# Supplementary Note: Modelled Single-Residue Edits in a Nanobody Against a YdhG-like Domain-Containing Protein

The target is the YdhG-like domain-containing protein from Arcicella, of which the sequence shown may be a single domain.

Target sequence: MAKFLDIDDFIQSKDTSLRPLLLQLRKVIMLAHPTIRERISWSIPFFYCFDHLCYLNVIKKTNVVEVCFAKGFHLSNEAGLLDAKNRKLIKGISFKNLQDYKEKEEGFLETLQEAILFNETNPEIKFYNMVMKKR

Starting nanobody sequence: QVQLQESGGGLVQAGGSLRLSCAASGTTISKMAMGWYRQAPGKERELVAGITTRNYTAYADSVKSRFTISRDNAKNTVYLQMNSLKPEDTAVYYCAAFDVRKLGTFYWGQGTQVTVSS

The two are predicted to dock like this:
């Protein structure tokens, strides 16, 4: 099986009922800062802004889309939307559909802006080092 | 059309203080993330301080505890209070605004010069 070429390819590979939500999340993230770039890395649609920012995850069992923040444990979670689950570095915000997105939009945008500010003001805290060095 | 106008720059002795103001027109800043950037000669523009619409604030390490970003939504103005100024704070300071809810664009002011003499 060929790996995904880009995020459009990734989105087309998922349940068609999720396509509007995936497209909305990608659009919002890509517009959040002029330096944001998207990459497929190991079948994961990652977004980068100064460093790794977040990625899209589709939970097939429940048909839920999660935006996973690479540095989630550094974020305030003032909106209460971030969920660590059993992860030590990543926290995510889950969306069931576009209506759920609309209900969470304000908190999601605030979280996204906080994550961008964290990356820009903490250039020494690199996602690669966090993953490779867990001290 | 969103426009940002900085003011409050000038010449100040090391250890002194300045308050920069950024007056916005064409939008309501209460719905925008705001930031102050600076650029010294020969250097890249860098974020100094940022503030989200819910007033989460973040600062570059070089200015932590000395600078404070704040907003006054009634005056549609963002401030940067700069205390304990150092010669390395010398730069042109730019106000920036961002609203992802309205097509996600950055807006920049024209800049105000801050010069800190020893």
């Amino acid at each position: 099986m060929a790996k995904f070429l880009d995020i459009d390819d990734f989105i087309q590979s998922k349940d068609t009922s999720l396509r509007p939500l995936l497209l909305q999340l990608r659009k919002v993230i890509m517009l959040a800062h002029p330096t944001i770039r998207e990459r497929i890395s190991w079948s994961i649609p990652f977004f980068y802004c100064f460093d790794h920012l977040c990625y899209l995850n589709v939970i097939k069992k429940t048909n839920v889309v999660e935006v996973c923040f690479a540095k989630g444990f550094h974020l305030s979670n003032e909106a209460g939307l971030l969920d660590a689950k059993n992860r030590k570095l990543i926290k995510g915000i889950s969306f069931k559909n576009l209506q759920d997105y609309k209900e969470k939009e304000e908190g999601f945008l605030e979280t996204l802006q906080e994550a961008i500010l964290f990356n820009e003001t903490n250039p020494e805290i690199k996602f690669y080092n966090m993953v490779m060095k867990k001290r | 059309q969103v426009q940002l106008q900085e003011s409050g720059g000038g010449l100040v002795q090391a250890g002194g203080s300045l308050r920069l103001s950024c007056a916005a027109s064409g939008t309501t800043i209460s719905k925008m993330a705001m930031g102050w950037y600076r650029q010294a000669p020969g250097k890249e523009r860098e974020l100094v301080a940022g503030i989200t619409t819910r007033n989460y604030t973040a600062y570059a390490d070089s200015v932590k505890s000395r600078f404070t970003i704040s907003r006054d939504n009634a005056k549609n103005t963002v401030y940067l209070q700069m205390n304990s100024l150092k010669p390395e704070d010398t730069a042109v300071y730019y106000c920036a605004a961002f609203d992802v809810r309205k097509l996600g664009t950055f807006y920049w002011g024209q800049g105000t010069q801050v010069t800190v003499s020893s």

All structures and outcomes here are computed, not measured: each effect was inferred by comparing how a structure prediction model rated the interface of each variant and that of the design it was made from. Residues are numbered sequentially along each chain as shown.

## CDR2 and CDR3 at the target helix

The first variant carried Y56H, in CDR2 of the starting design, which served as the first baseline. For the Y56H variant, the interface with the target was predicted to bind no differently. In the baseline, the binder's Y56 lay against S76 and E114 of the target. The histidine kept E114, now with a hydrogen bond, but gave up S76, and F106 elsewhere in the binder lost its contact with target residue H33. A plausible reading is that the new polar contact offset the loss of the larger ring's reach. The baseline was unchanged.

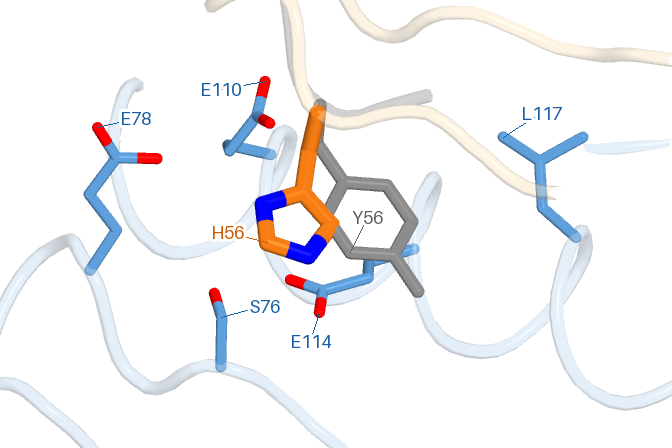
Close-up of Y56H, with the old side chain in gray, the new one in orange and target residues, including S76, E110 and E114, in blue. These views use one predicted model apiece and draw its polar contacts as dashes; the discussion ignores those that don't recur across predictions.

The next variant changed CDR3 through V100D. V100D on the target: a probable wash, by prediction. V100 had made only marginal contact with L109 of the target. The aspartate sat more closely against L109 and hydrogen-bonded to Q113, while the binder's F98 gained a contact with H33. These additions brought no predicted benefit, perhaps because an acidic side chain is poorly suited to a helix that also carries E106 and E110. The starting design remained the baseline.

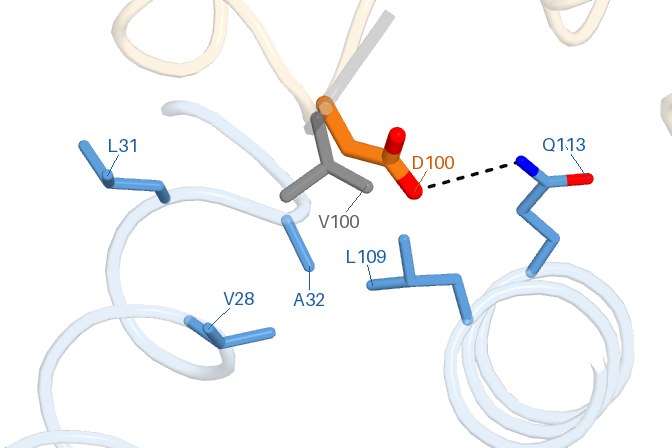
Close-up of V100D, with target residues including L109 and Q113.

## The centre of CDR2

T52K was made at a CDR2 position where the baseline threonine both hydrogen-bonded to and rested against E110 of the target. T52K on the binder: predicted binding far down versus the baseline. The model gave no reliable placement for this variant, so there were no new contacts to interpret. Opposite charge alone would have favored lysine beside E110; its greater length may have been the difficulty. The threonine was kept.

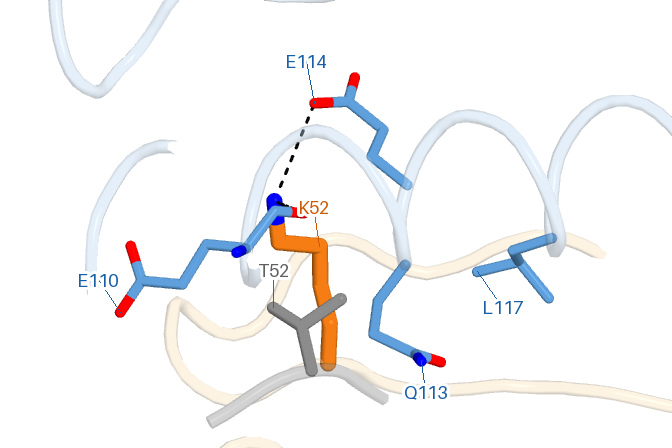
Close-up of T52K, with target residues E110, Q113, E114 and L117.

T52Y put a large aromatic side chain at the same position. With T52Y in place, the binder was predicted to underperform the baseline by a wide margin. Again the complex was not modelled with confidence, and the threonine's contacts with E110 could not be compared with any reliable replacement. Tyrosine also has a hydroxyl, so polarity by itself does not account for the result; size is the likelier problem, as it may have been for lysine. T52 stayed in the baseline.

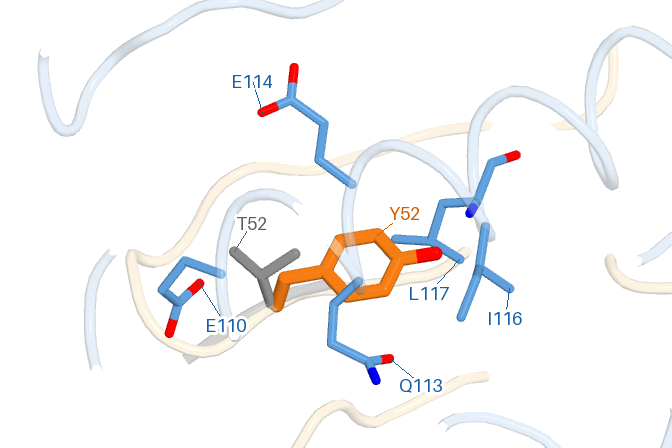
Close-up of T52Y, the variant laid onto the earlier design's pose, with target residues including E110, Q113 and L117.

T53N altered the neighboring CDR2 residue. For the T53N variant, the interface with the target was predicted to bind much worse. T53 had hydrogen-bonded to E110 of the target, whereas N53 made only slight contact with E106 and E110. The binder's R54 gained a salt bridge with E110 but lost its backbone hydrogen bond to that residue; T52 lost its hydrogen bond to E110, and F106 its contact with H33. One salt bridge apparently did not make up for several lost polar contacts. The edit was not carried forward.

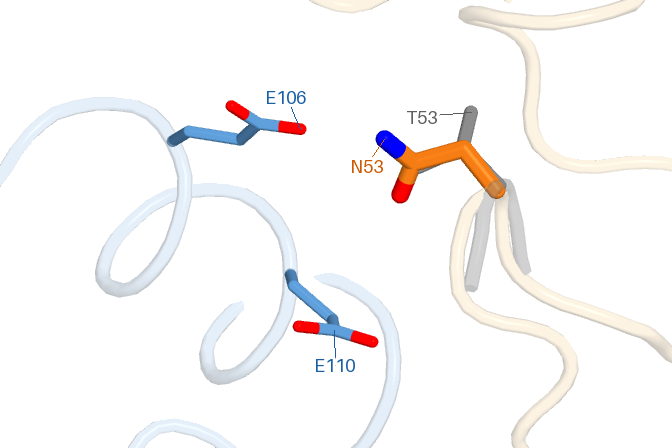
Close-up of T53N, with target residues E106 and E110.

T53R introduced a long, positively charged side chain at that position. T53R on the target: a probable wash, by prediction. The hydrogen bond from T53 to E110 gave way to a salt bridge between R53 and target residue E106, and the binder's R101 formed a second salt bridge with E106. The new charge pairing probably compensated for the lost hydrogen bond without exceeding it. The baseline kept T53.

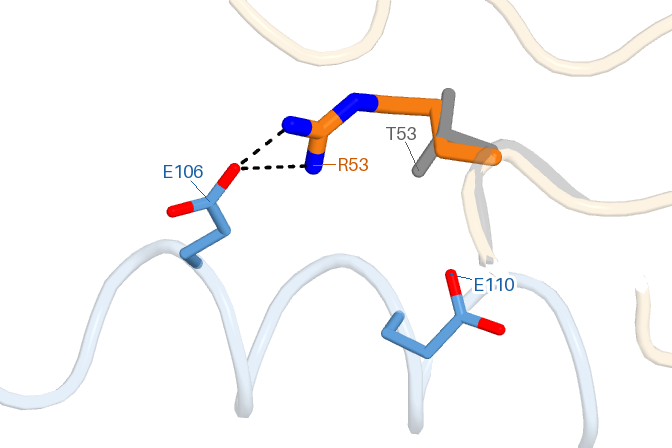
Close-up of T53R, with target residues E106 and E110.

R54Y exchanged a charged CDR2 side chain for an aromatic one. R54Y on the binder: predicted binding up versus the baseline. R54 had lain against E110 of the target while its backbone hydrogen-bonded to the same residue. Y54 kept both contacts and extended to E78 and A79, although the binder's Y37 lost its hydrogen bond to E120. The broader contact made by the aromatic ring is a likely reason for the gain. R54Y was carried forward, and the design with Y54 became the new baseline.

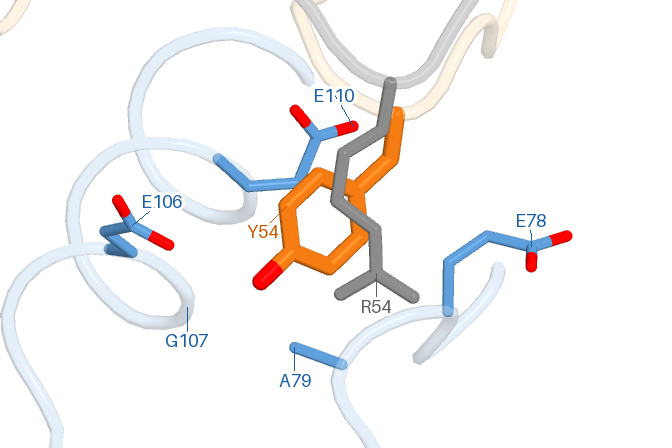
Close-up of R54Y, with target residues including E78, A79, E106 and E110.

## CDR2 from end to end

I51W was built on the Y54 baseline. With I51W in place, the binder was predicted to underperform the baseline by a wide margin. I51 made only slight contact with L117 of the target, and the tryptophan variant yielded no dependable arrangement at the interface. The contacts therefore do not explain the result, though the much larger side chain may have been hard to accommodate. I51 was retained.

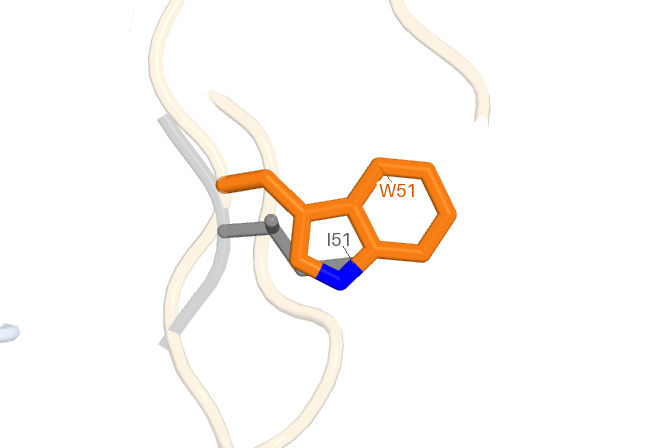
Close-up of I51W, with no target residue close enough to be drawn.

Y56R returned to position 56, now beside Y54. For the Y56R variant, the interface with the target was predicted to bind no differently. Y56 had touched S76 and E114; R56 kept both, added E78 and formed a hydrogen bond to S76, while the binder's T52 gained a contact with E114. Arginine's positive charge suits this acidic surface, but the extra contacts may have done no more than replace what the aromatic ring supplied. Y56 stayed in the baseline.

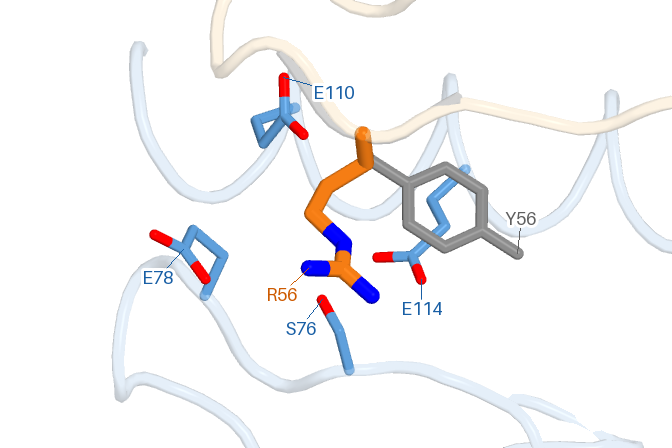
Close-up of Y56R, with target residues S76, E78, E110 and E114.

Y56E placed a negative charge at the same position. Y56E on the target: a probable impairment, predicted to be large. The tyrosine's contacts with S76 and E114 had no trustworthy counterpart, because the variant's binding arrangement was not modelled with confidence. Repulsion between the glutamate and nearby acidic target residues, E114 among them, is the simplest inference. The edit was dropped.

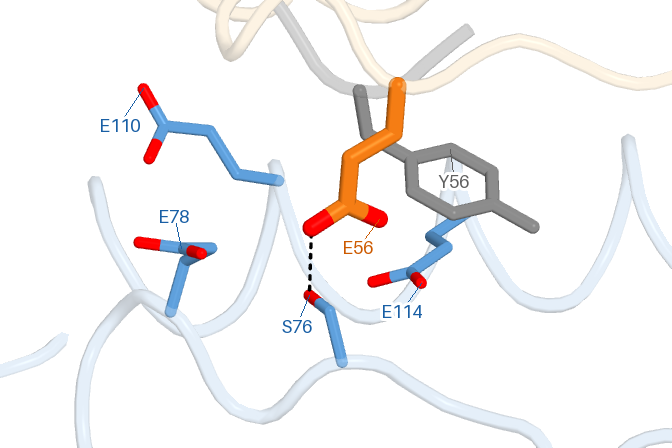
Close-up of Y56E, with target residues S76, E78, E110 and E114.

T52A removed the hydroxyl from position 52. T52A on the binder: predicted binding far down versus the baseline. T52 had hydrogen-bonded to E110 and lain against E110 and Q113 of the target; A52 retained only a slight contact with L117. The backbone hydrogen bonds from T53 and Y54 to E110 also disappeared. New contacts from Y56 to L117 and from V100 to L109 did not compensate. Losing the polar group probably weakened the hold on E110. Threonine was kept.

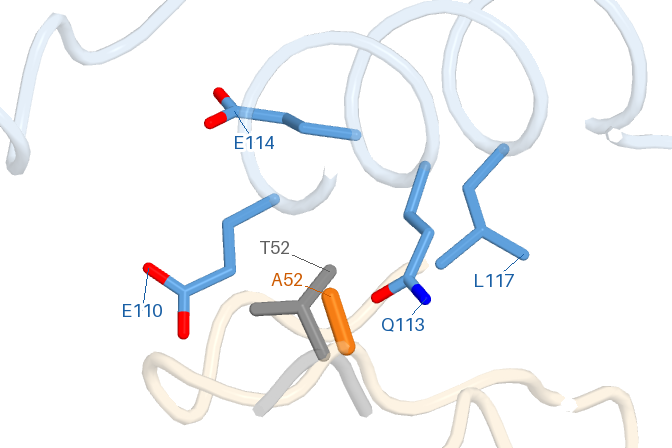
Close-up of T52A, with target residues E110, Q113, E114 and L117.

Y56H was then tried on the baseline containing Y54. With Y56H in place, the binder was predicted to outperform the baseline. H56 kept the contact with E114 of the target but not the one with S76, and the binder's T53 gained a hydrogen bond to Q113. That added bond may account for the improvement, though the contact changes are modest. The same edit had made no predicted difference when residue 54 was arginine, so its value appears to depend on its surroundings. Y56H was carried forward, giving a baseline with both Y54 and H56.

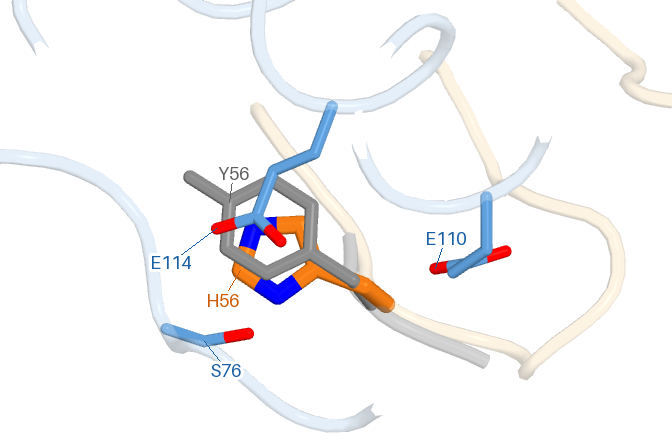
Close-up of Y56H on the Y54 baseline, with target residues S76, E110 and E114.

A58I enlarged a small side chain near the end of CDR2. For the A58I variant, the interface with the target was predicted to bind worse. A58 had rested against L117; I58 touched L117 and also E114, F118 and T121. The binder's T52 gained contact with E114, and H56 with S76 and E78, but the salt bridge between the binder's K31 and target residue E106 was lost. The added bulk may have shifted the binder at the expense of that charge pair. A58 was retained.

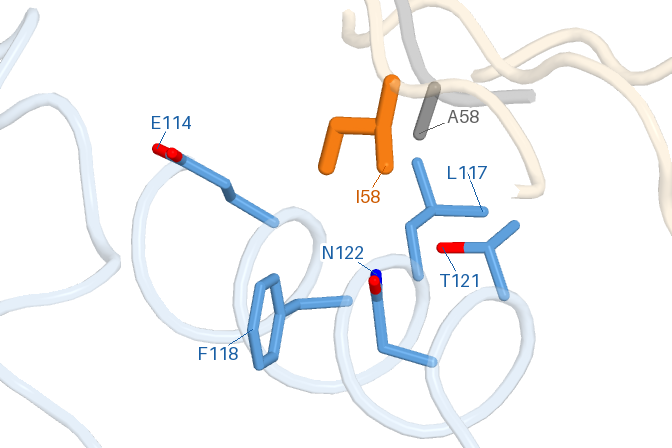
Close-up of A58I, with target residues including E114, L117, F118 and T121.

T53R was repeated on the baseline with Y54 and H56. T53R on the target: a probable impairment, predicted to be large. Here T53 hydrogen-bonded to both E110 and Q113 through its side chain and its backbone, and no reliable arrangement was obtained with arginine. On the starting design, where T53 hydrogen-bonded only to E110, the same edit had been neutral; the threonine probably had more to lose in this setting. It stayed in place.

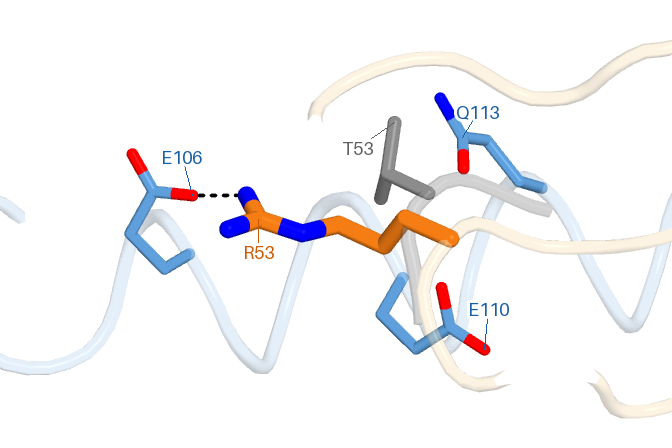
Close-up of T53R on the Y54 and H56 baseline, with target residues E106, E110 and Q113.

Y54K replaced the aromatic residue at position 54 with a positively charged one. Y54K on the binder: predicted binding down versus the baseline. K54 formed a salt bridge with E106 and kept the backbone hydrogen bond to E110, but lost the tyrosine's contacts with E78 and A79. The binder's K31 lost its own salt bridge with E106, and T53 lost its backbone hydrogen bond to E110 and its hydrogen bond to Q113. The new charge pair seems largely to have replaced an existing one, at the cost of aromatic contact. Y54 was kept.

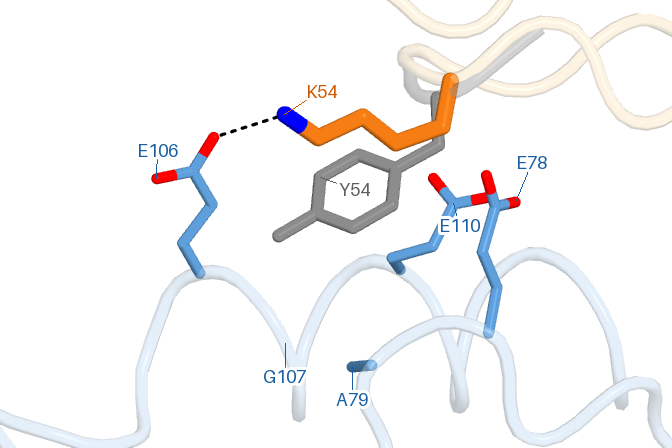
Close-up of Y54K, with target residues including E78, A79, E106 and E110.

## CDR1 and the CDR3 loop

A33V made a small CDR1 side chain slightly larger. With A33V in place, the binder was predicted to underperform the baseline by a wide margin. A33 had lain against Q113 of the target; V33 kept that contact and added L117, yet the backbone hydrogen bond from the binder's T53 to E110 was lost. The extra bulk may have disturbed the fit of neighboring CDR2, although so large an effect is not fully explained by the contacts. A33 was retained.

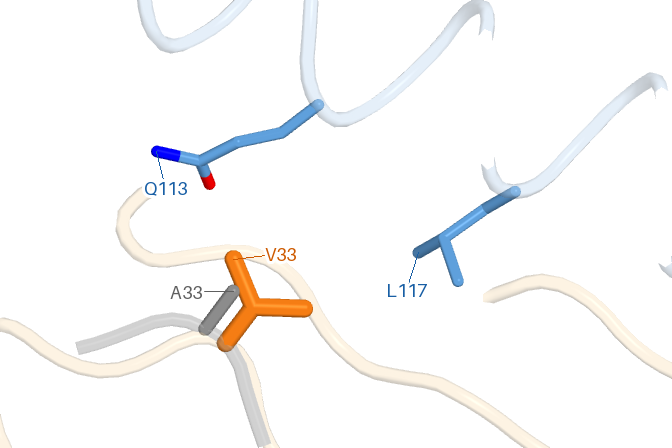
Close-up of A33V, with target residues Q113 and L117.

L103F put an aromatic ring in CDR3. For the L103F variant, the interface with the target was predicted to bind worse. L103 had made a close nonpolar contact with L31 of the target, which F103 reduced to a slight one. The binder's T52 gained contact with E114 and F98 with H33, without offsetting the loss. Leucine's size and shape probably suit this spot better than a bulkier ring. The baseline was unchanged.

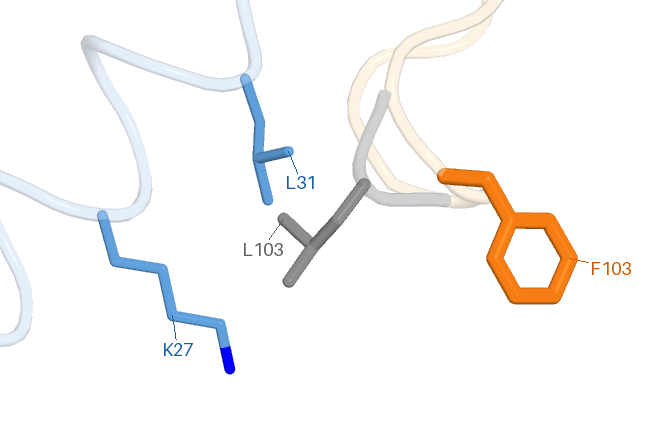
Close-up of L103F, with target residues K27 and L31.

## The final design

The overall best design was the baseline carrying R54Y and Y56H, which was predicted to bind far better than the starting design. Its interface was modelled with confidence.

Final nanobody sequence: QVQLQESGGGLVQAGGSLRLSCAASGTTISKMAMGWYRQAPGKERELVAGITTYNHTAYADSVKSRFTISRDNAKNTVYLQMNSLKPEDTAVYYCAAFDVRKLGTFYWGQGTQVTVSS

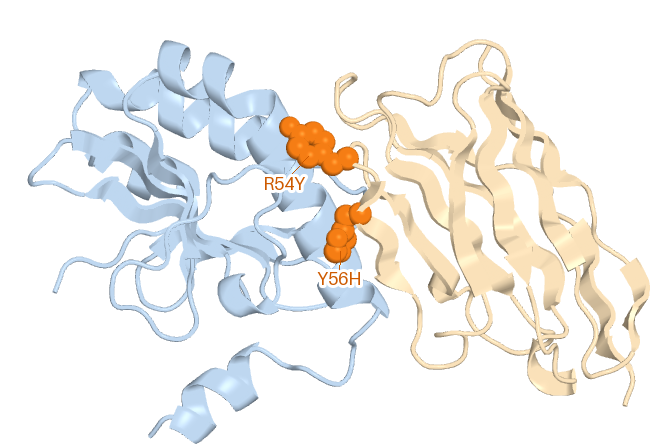
The whole final complex, with the target in pale blue, the binder in pale orange and the side chains that differ from the start as orange spheres.

## What this target wants from a binder

The predictions favor a CDR2 that combines compact polar residues with one well-placed aromatic ring against the target's acidic helix. Position 52 carries much of this interface: threonine meets E110 and Q113, and lysine, tyrosine and alanine were all predicted to be far worse, which points to a side chain both small and polar. Position 53 also favors threonine, bonded to E110 and Q113. Asparagine fared far worse there, and arginine was tolerated only in the starting design.

At position 54, tyrosine is favored over both arginine and lysine, apparently for its contact with E78 and A79 as well as E106 and E110. Position 56 is more permissive. Histidine is favored beside Y54, arginine matched tyrosine, and glutamate should be avoided near E114.

Small residues are favored at positions 33 and 58, against Q113 and L117, since added bulk was unfavorable even when it created new contacts. Tryptophan at position 51 is likewise best avoided. In CDR3, leucine at position 103 suits L31, while aspartate at position 100 offered no predicted advantage. K31 pairs with E106, and F98 and F106 cover L31, A32 and P34; these residues were not varied, so their importance is inferred from contacts alone.

More broadly, positive charge near the target's glutamates is not enough by itself. The predictions favor keeping the hydrogen bonds to E110 and Q113 intact, and judging any new contact by what it displaces.